The target is a DUF3828 domain-containing protein from Massilia: MSSIAAKRLTLIASIALSIAWSGTALAAKADNEAAVVAKLYKDFAWQAVASQADLFGDDLAHQGKAALEKYFAPALADLLVKDAVCQTRYQGICNLDFDLLFDSQDPRVTDLDVTTTSPGRVAVVYKDPIDEKKTQIDFVVARVSGSWKITDVVYRRPDKVSLRQVLSRKIP

The starting binder is a 67-residue minibinder: SLVEKVAELLFENEDDLVVLMEEFDPDSEDGVKILKIILKKFPNGEKRVSIIYEDKDGRLKIKTFIK

Predicted structure:
Amino acid sequence: MSSIAAKRLTLIASIALSIAWSGTALAAKADNEAAVVAKLYKDFAWQAVASQADLFGDDLAHQGKAALEKYFAPALADLLVKDAVCQTRYQGICNLDFDLLFDSQDPRVTDLDVTTTSPGRVAVVYKDPIDEKKTQIDFVVARVSGSWKITDVVYRRPDKVSLRQVLSRKIP
Amino acid sequence: SLVEKVAELLFENEDDLVVLMEEFDPDSEDGVKILKIILKKFPNGEKRVSIIYEDKDGRLKIKTFIK
Repeated sequence: MSSIAAKRLTLIASIALSIAWSGTALAAKADNEAAVVAKLYKDFAWQAVASQADLFGDDLAHQGKAALEKYFAPALADLLVKDAVCQTRYQGICNLDFDLLFDSQDPRVTDLDVTTTSPGRVAVVYKDPIDEKKTQIDFVVARVSGSWKITDVVYRRPDKVSLRQVLSRKIP
Repeated sequence: SLVEKVAELLFENEDDLVVLMEEFDPDSEDGVKILKIILKKFPNGEKRVSIIYEDKDGRLKIKTFIK
């Protein structure tokens, strides 16, 4: 799996990179509420398919504070770090027992879209490609030191559940 | 579409896991910028190809094909 697949991947990437040379002189995108959420999914959506630490590194929930603060406001980043520390201390699950990007342990993700729905609110919507079930996850964002940061995440289970609420539960 | 053609090519691959980690920005009229491609073969024989890309408007998209 590892060595031979990595060599094939490198060769394919080299050819693709050569083809892409000609087109991308200037790609300025608007800095808006959706951009921080889109970057989060761009950087970590791989965790829906793979968990190979050698290829991808640590998943989102196990990132350090500085890395988390690229996406999350400091208060939420602190709660995520607290939960990760708890997981290490008890060698098991603490409060976060689901994938925070997909609200599932085995998500199948197609037709993902990231849109601003109102000021400070960004929706991530996707489908399961097999049963066509739709999932929506709502992100609460605010400006922190001149950039948009995620301050909470709201999941549409039978009842709405916020990531801050989950992470603030008393650790057993 | 480009994304569908890429998936078809990857389904012919025999490896259990294929990852393209580098961005690919073809000079095409579709204006799609492919960011990441992941092929994984599961123990039950199912193959999934997930393609993470930006559309012509720069919006992040993910599309998954299963065989």

The site combines a helical face of the target, including Y41, K42, W46 and V49, with a strand around T110 to D113 and a loop bearing P129 and I130. The binder has four strands, and the fourth pairs with the target's strand through backbone hydrogen bonds. Nothing here was made or tested in a laboratory: all structures and binding effects are predictions.

Each candidate is built on the current lead and compared with it. Mutations always refer to the binder.

## Candidate 1: I66M

I66, on the fourth strand, packs against target P129 and I130. Can methionine do the same job?

Prediction: The candidate ranks lower and is dropped. M66 reaches the same two residues from a shifted pose, so the contacts do not explain the loss. A stiffer, branched side chain may suit this spot better.

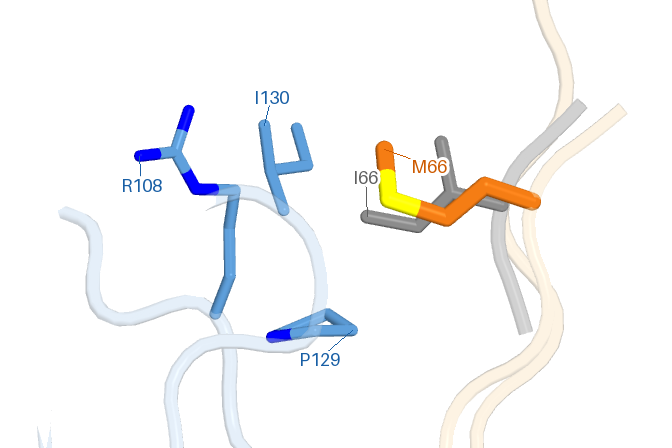
I66M near target R108, P129 and I130, with the old side chain gray, the new one orange and target residues blue. Each close-up shows one of several predicted models, with close polar atoms joined by dashes; the description keeps to bonds found in a majority of the models.

## Candidate 2: K61I/K63Q

These fourth-strand lysines form salt bridges, K61 with target D113 and K63 with target D111. What happens when both become neutral?

Prediction: Binding is predicted to be weaker, and the lead stands. The pose shifts, I61 only grazes target L112 and D113, and Q63 hydrogen-bonds to target T110 and D111. This acidic strand probably favors positive partners, though neither mutation is isolated.

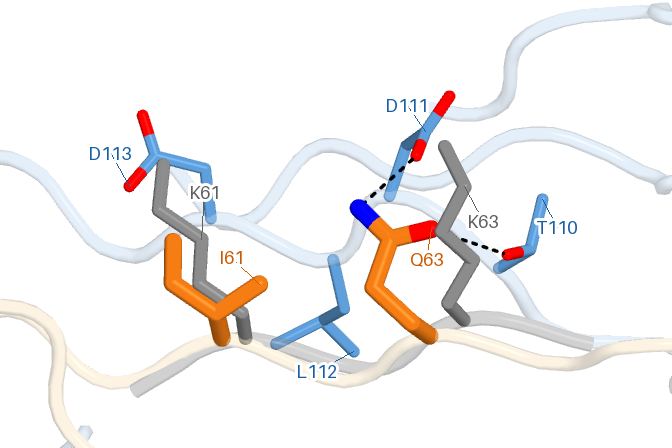
K61I/K63Q beside target T110, D111, L112 and D113.

## Candidate 3: E23A/K36D

Loop residue E23 forms a salt bridge with target K42, which K36 on the second strand just brushes. How does this rearrangement of charges fare?

Prediction: It is predicted to diminish binding and is discarded. A23 has no stable contact, while D36 forms a salt bridge with target R8 and a hydrogen bond with target T10. The binder shifts and its V19 leaves target F56, so the new polar contacts may come at the expense of packing.

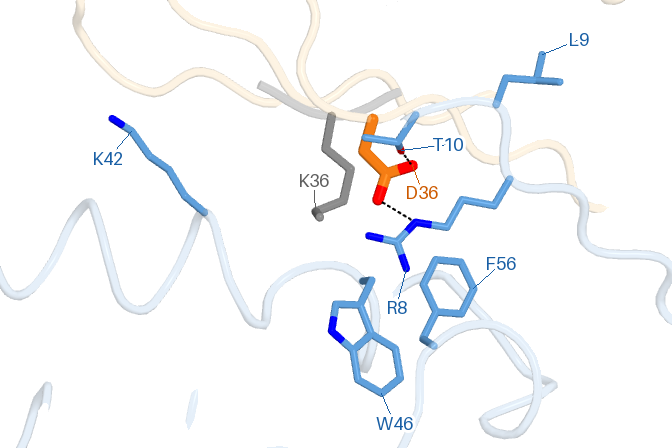
K36D with target R8, T10, K42, W46 and F56.

## Candidate 4: E23V

What if only E23, the partner of target K42, is replaced, this time by valine?

Prediction: The ranking is about the same, and the lead is retained. V23 makes no lasting contact, and in the adjusted pose binder K36 hydrogen-bonds to the backbone of target K42. The salt bridge appears dispensable, which casts some suspicion on K36D in the previous candidate.

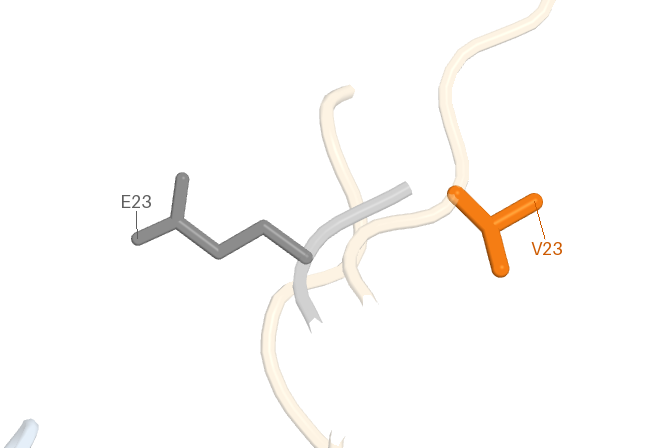
E23V, with the old binder laid onto the new pose and no target residue close enough to draw.

## Candidate 5: E23Q/L60E

E23 pairs with target K42, and L60 on the fourth strand packs against target A38, Y41 and K42. Do glutamine and glutamate suit these places?

Prediction: The candidate ranks far lower, yields no reliable pose and is rejected. Since position 23 tolerated valine, L60E is the likelier cause. Pressing a charge against a largely nonpolar patch is costly, even with a lysine nearby.

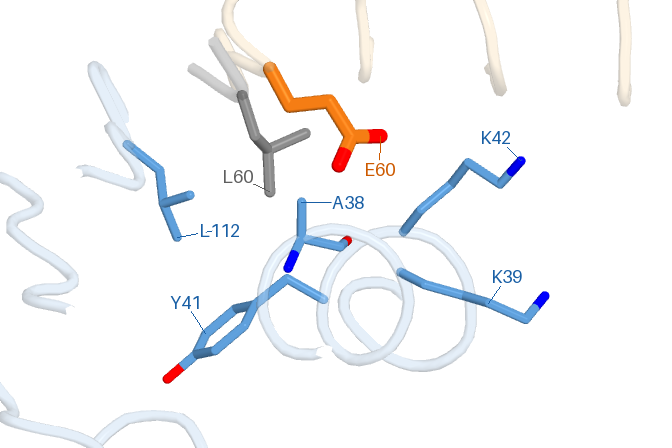
L60E among target A38, K39, Y41, K42 and L112.

## Candidate 6: R48G

On the third strand, R48 forms a salt bridge with target D106 and lies against target R108, a like charge. What does removing its side chain do?

Prediction: The variant is predicted to bind worse and is not kept. G48 has no persistent contact, and the pose moves. Any relief from repulsion may be outweighed by the lost contacts or by glycine loosening the strand.

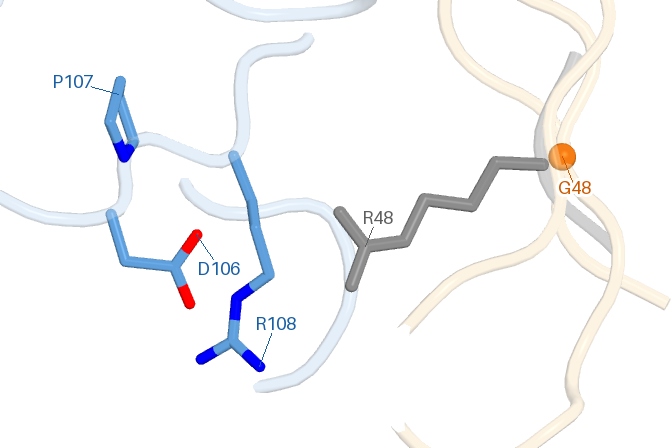
R48G near target D106, P107 and R108.

## Candidate 7: I62V

I62 makes backbone hydrogen bonds with target D111 and L112 and packs on L112. What follows from trimming it by one carbon?

Prediction: This candidate is predicted to bind more tightly and becomes the current lead. V62 preserves those contacts. Elsewhere, binder K40 trades packing on target V49 for a salt bridge with target D54, binder K36 bonds to the backbone of target K42, and binder R48 loses its salt bridge. The smaller side chain may let the surfaces settle together more comfortably.

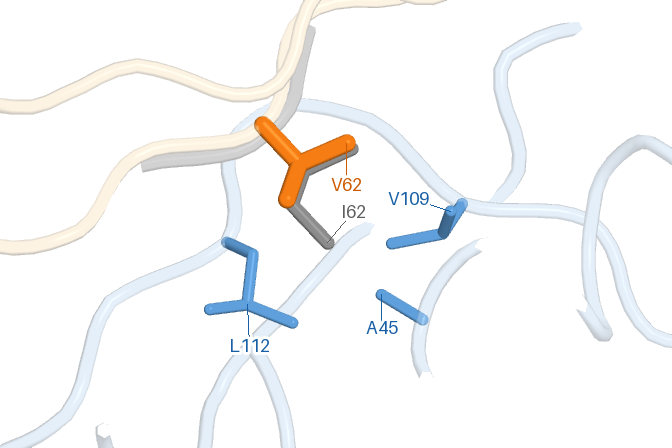
I62V beside target A45, V109 and L112.

## Candidate 8: M21E/F24Y

In this lead, loop residue M21 rests on target F56, while F24 has no stable contact. How does a more polar loop perform?

Prediction: Predicted binding is essentially unchanged, so neither mutation is adopted here. Neither new residue holds on to the target, and the shifted pose loses the bridge from binder K40 to target D54. The effects could be small or could cancel.

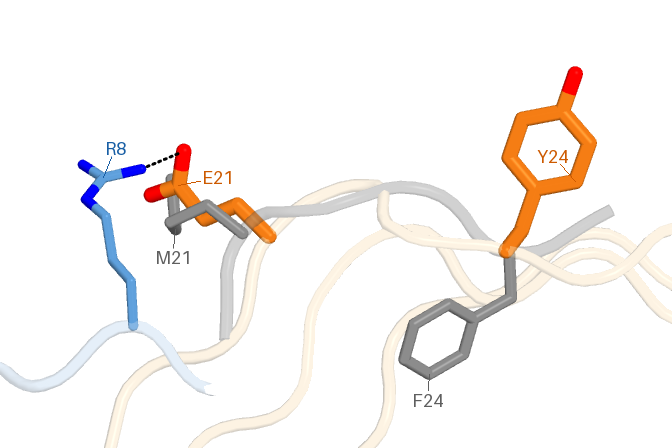
M21E/F24Y near target R8, with the old binder laid onto the new pose.

## Candidate 9: K40Q/K61E

K40 on the second strand pairs with target D54, and K61 with target D113. What if one turns neutral and the other negative?

Prediction: Predicted binding is far weaker, with no dependable pose, and the lead stays. Both salt-bridging lysines are gone, and E61 would probably repel target D113. The damage cannot be divided between the two mutations.

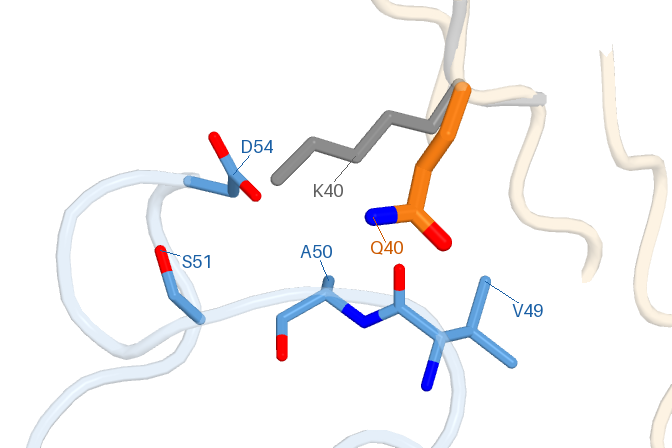
K40Q near target V49, A50, S51 and D54, with the variant laid onto the earlier design's pose.

## Candidate 10: K36L

K36 donates a hydrogen bond to the backbone of target K42. How does leucine compare?

Prediction: Leucine ranks lower and is set aside. It packs on target W46 and F56, but the binder moves, and its V19 and M21 lose F56. The new packing may merely displace existing contacts while giving up a hydrogen bond.

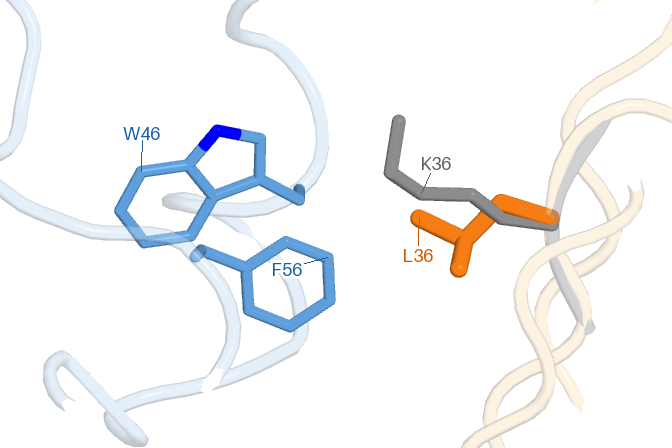
K36L with target W46 and F56, the old binder laid onto the new pose.

## Candidate 11: N13S/L20I

Neither N13, in a loop, nor L20, on the first strand, touches the target consistently. Does changing them matter?

Prediction: The pair is predicted to boost binding and is carried forward. Neither new residue makes a stable contact, and the shifted pose even loses the bridge from binder K40 to target D54. The contacts offer no explanation, although isoleucine's preference for strands might help the binder's own fold.

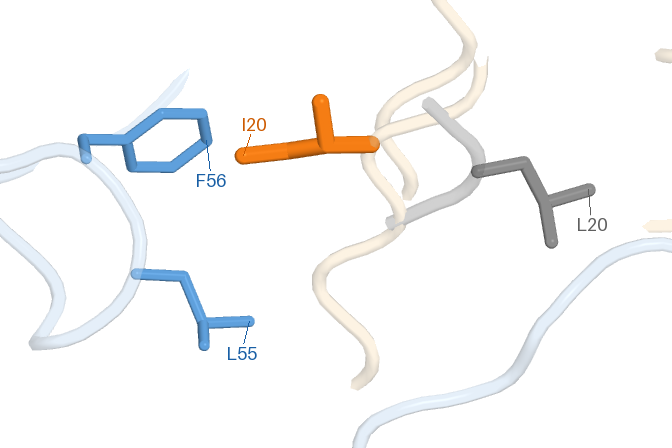
L20I near target L55 and F56, with the old binder laid onto the new pose.

## Candidate 12: K40T

K40 now only skims target V49, A50 and S51. Can the shorter threonine replace it?

Prediction: The candidate is predicted to bind more weakly, so lysine stays. T40 gains a hydrogen bond to the backbone of target V49, and the contacts show no obvious cost. Lysine's reach and charge may still matter near target D54.

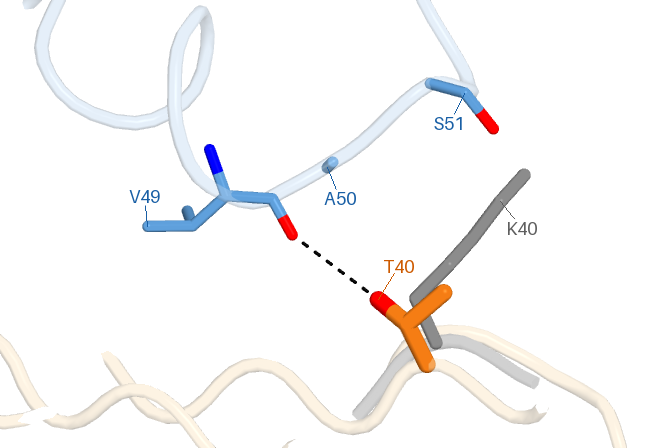
K40T beside target V49, A50 and S51.

## Candidate 13: F24Y/S50L

F24 lightly touches target S18, and S50 on the third strand sits against target V49. What do larger side chains do here?

Prediction: The candidate ranks higher and takes over as the current lead. In the new pose, Y24 packs on target I12, while L50 packs on target V49, joined by binder K40 and F42. Fuller nonpolar coverage of V49 is a plausible reason, but the credit belongs to the pair.

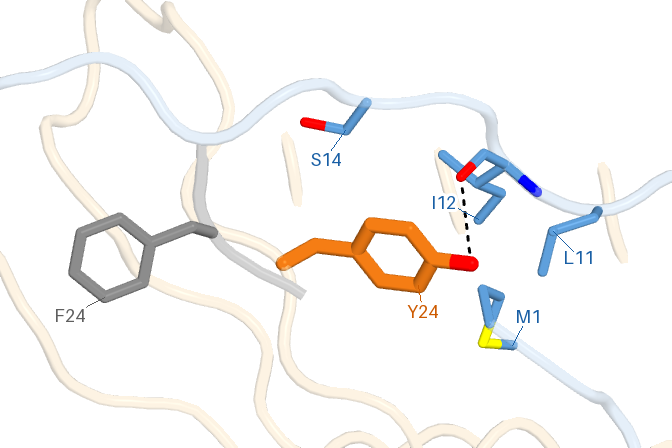
F24Y near target M1, L11, I12 and S14, with the old binder laid onto the new pose.

## Candidate 14: R59L/T64F

On the fourth strand, R59 forms a salt bridge with target D113. T64 hydrogen-bonds with target V109 and T110 and packs on target P129. How do two hydrophobic replacements fare?

Prediction: They are predicted to bind far worse and are discarded. L59 has no lasting contact. F64 packs on target V49, R108 and V109 and makes a backbone bond to V109, but the pose shifts and binder F42 leaves V49. The lost salt bridge, crowding by the ring, or both may be responsible.

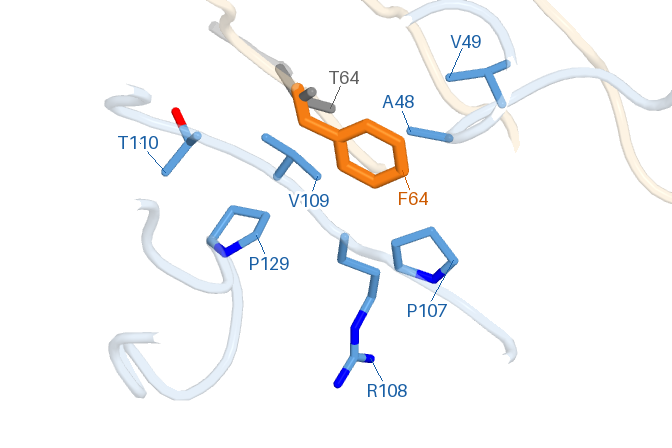
T64F among target V49, R108, V109, T110 and P129.

## Candidate 15: M21E

Loop residue M21 now makes only glancing contact with target F56. What does glutamate do on its own?

Prediction: Predicted binding is stronger, and this becomes the current lead. E21 has no stable target contact, and the pose shifts. With methionine already contributing little packing, a water-friendly residue may suit the loop. That could explain the difference from candidate 8, where M21E came with F24Y and gave up a firmer contact.

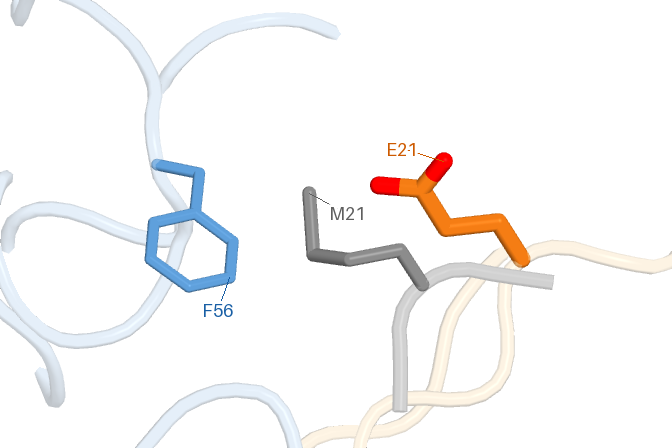
M21E near target F56.

## Candidate 16: L17E/E22D

L17 on the first strand packs against target D54, while loop residue E22 has no regular partner. What is the effect of glutamate at 17 and a shorter acid at 22?

Prediction: The candidate ranks lower, leaving the lead in place. E17 only brushes target L55, D22 stays unengaged, and binder K40 loses its packing on target V49 and D54. Repulsion between E17 and target D54 may drive the shift in pose.

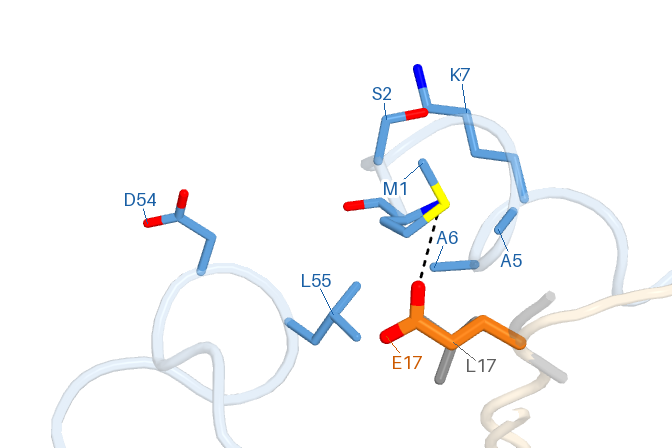
L17E with target K7, D54 and L55 among the surrounding residues.

## Candidate 17: L50I

L50 packs on target V49. Is its isomer interchangeable with it?

Prediction: Isoleucine is predicted to diminish binding, so leucine remains. I50 still meets V49, but the pose moves and binder V19 switches from target L55 to F56. The contacts give no clear cause, though branching nearer the backbone may fit less well.

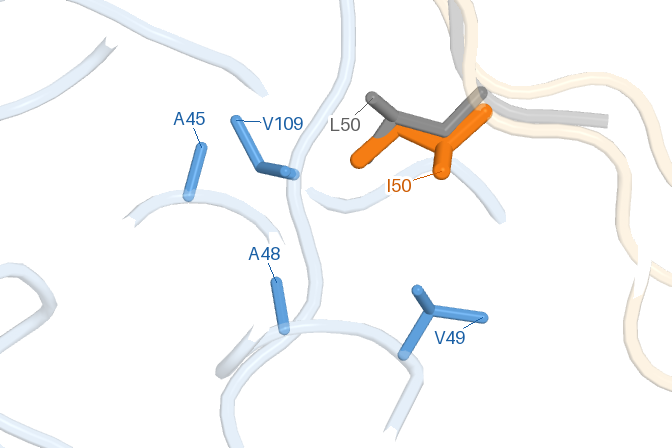
L50I beside target A45, A48, V49 and V109.

## Candidate 18: L9F/I38D

L9, in the binder's helix, has no consistent target contact, while I38 on the second strand packs on target W46 and V49. What do phenylalanine and aspartate bring?

Prediction: The candidate ranks far lower, gives no trustworthy pose and is dropped. Burying aspartate against two hydrophobic residues is the likely problem, although L9F could also disturb the fold.

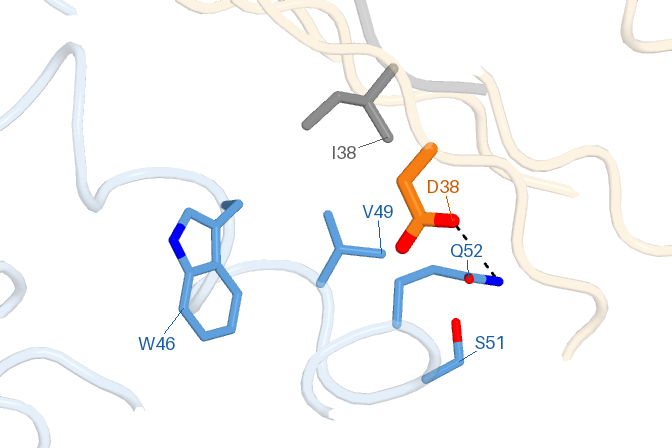
I38D near target W46, V49, S51 and Q52.

## The resulting design

The best design overall is candidate 15, carrying N13S/L20I/M21E/F24Y/S50L/I62V. It ranks far higher than the start, and its interface is predicted with confidence.

Its sequence is: SLVEKVAELLFESEDDLVVIEEEYDPDSEDGVKILKIILKKFPNGEKRVLIIYEDKDGRLKVKTFIK

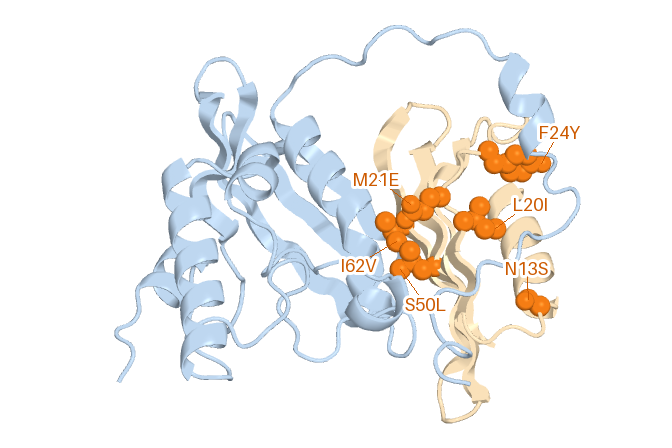
The whole final complex, with the target pale blue, the binder pale orange and side chains that differ from the start as orange spheres.

## What does this target want from a binder?

The predictions favor a binder strand paired with the target's, with positive side chains facing its aspartates: binder R59 and K61 toward target D113, and binder K63 toward target D111. On that binder strand, valine is preferred to isoleucine at 62, T64 supplies hydrogen bonds, and isoleucine is preferred to methionine at 66, against target P129 and I130.

On the helical face, they favor nonpolar packing. Binder L60 covers target A38, Y41 and K42, binder I38 meets target W46 and V49, and binder F42 and L50 also close around V49. Lysines at binder positions 36 and 40 outperform the replacements tried, with K40 reaching target D54. Loop position 23 seems permissive, and 21 suits glutamate once its packing is marginal.

The predictions argue against glycine at binder position 48. Judging from paired mutations, they also disfavor acids at 17, 38, 60 and 61, stripping positive charge from the fourth strand, and possibly a bulky ring at 64. Several candidates gain contacts yet rank lower, so a new contact has to be weighed against what it displaces.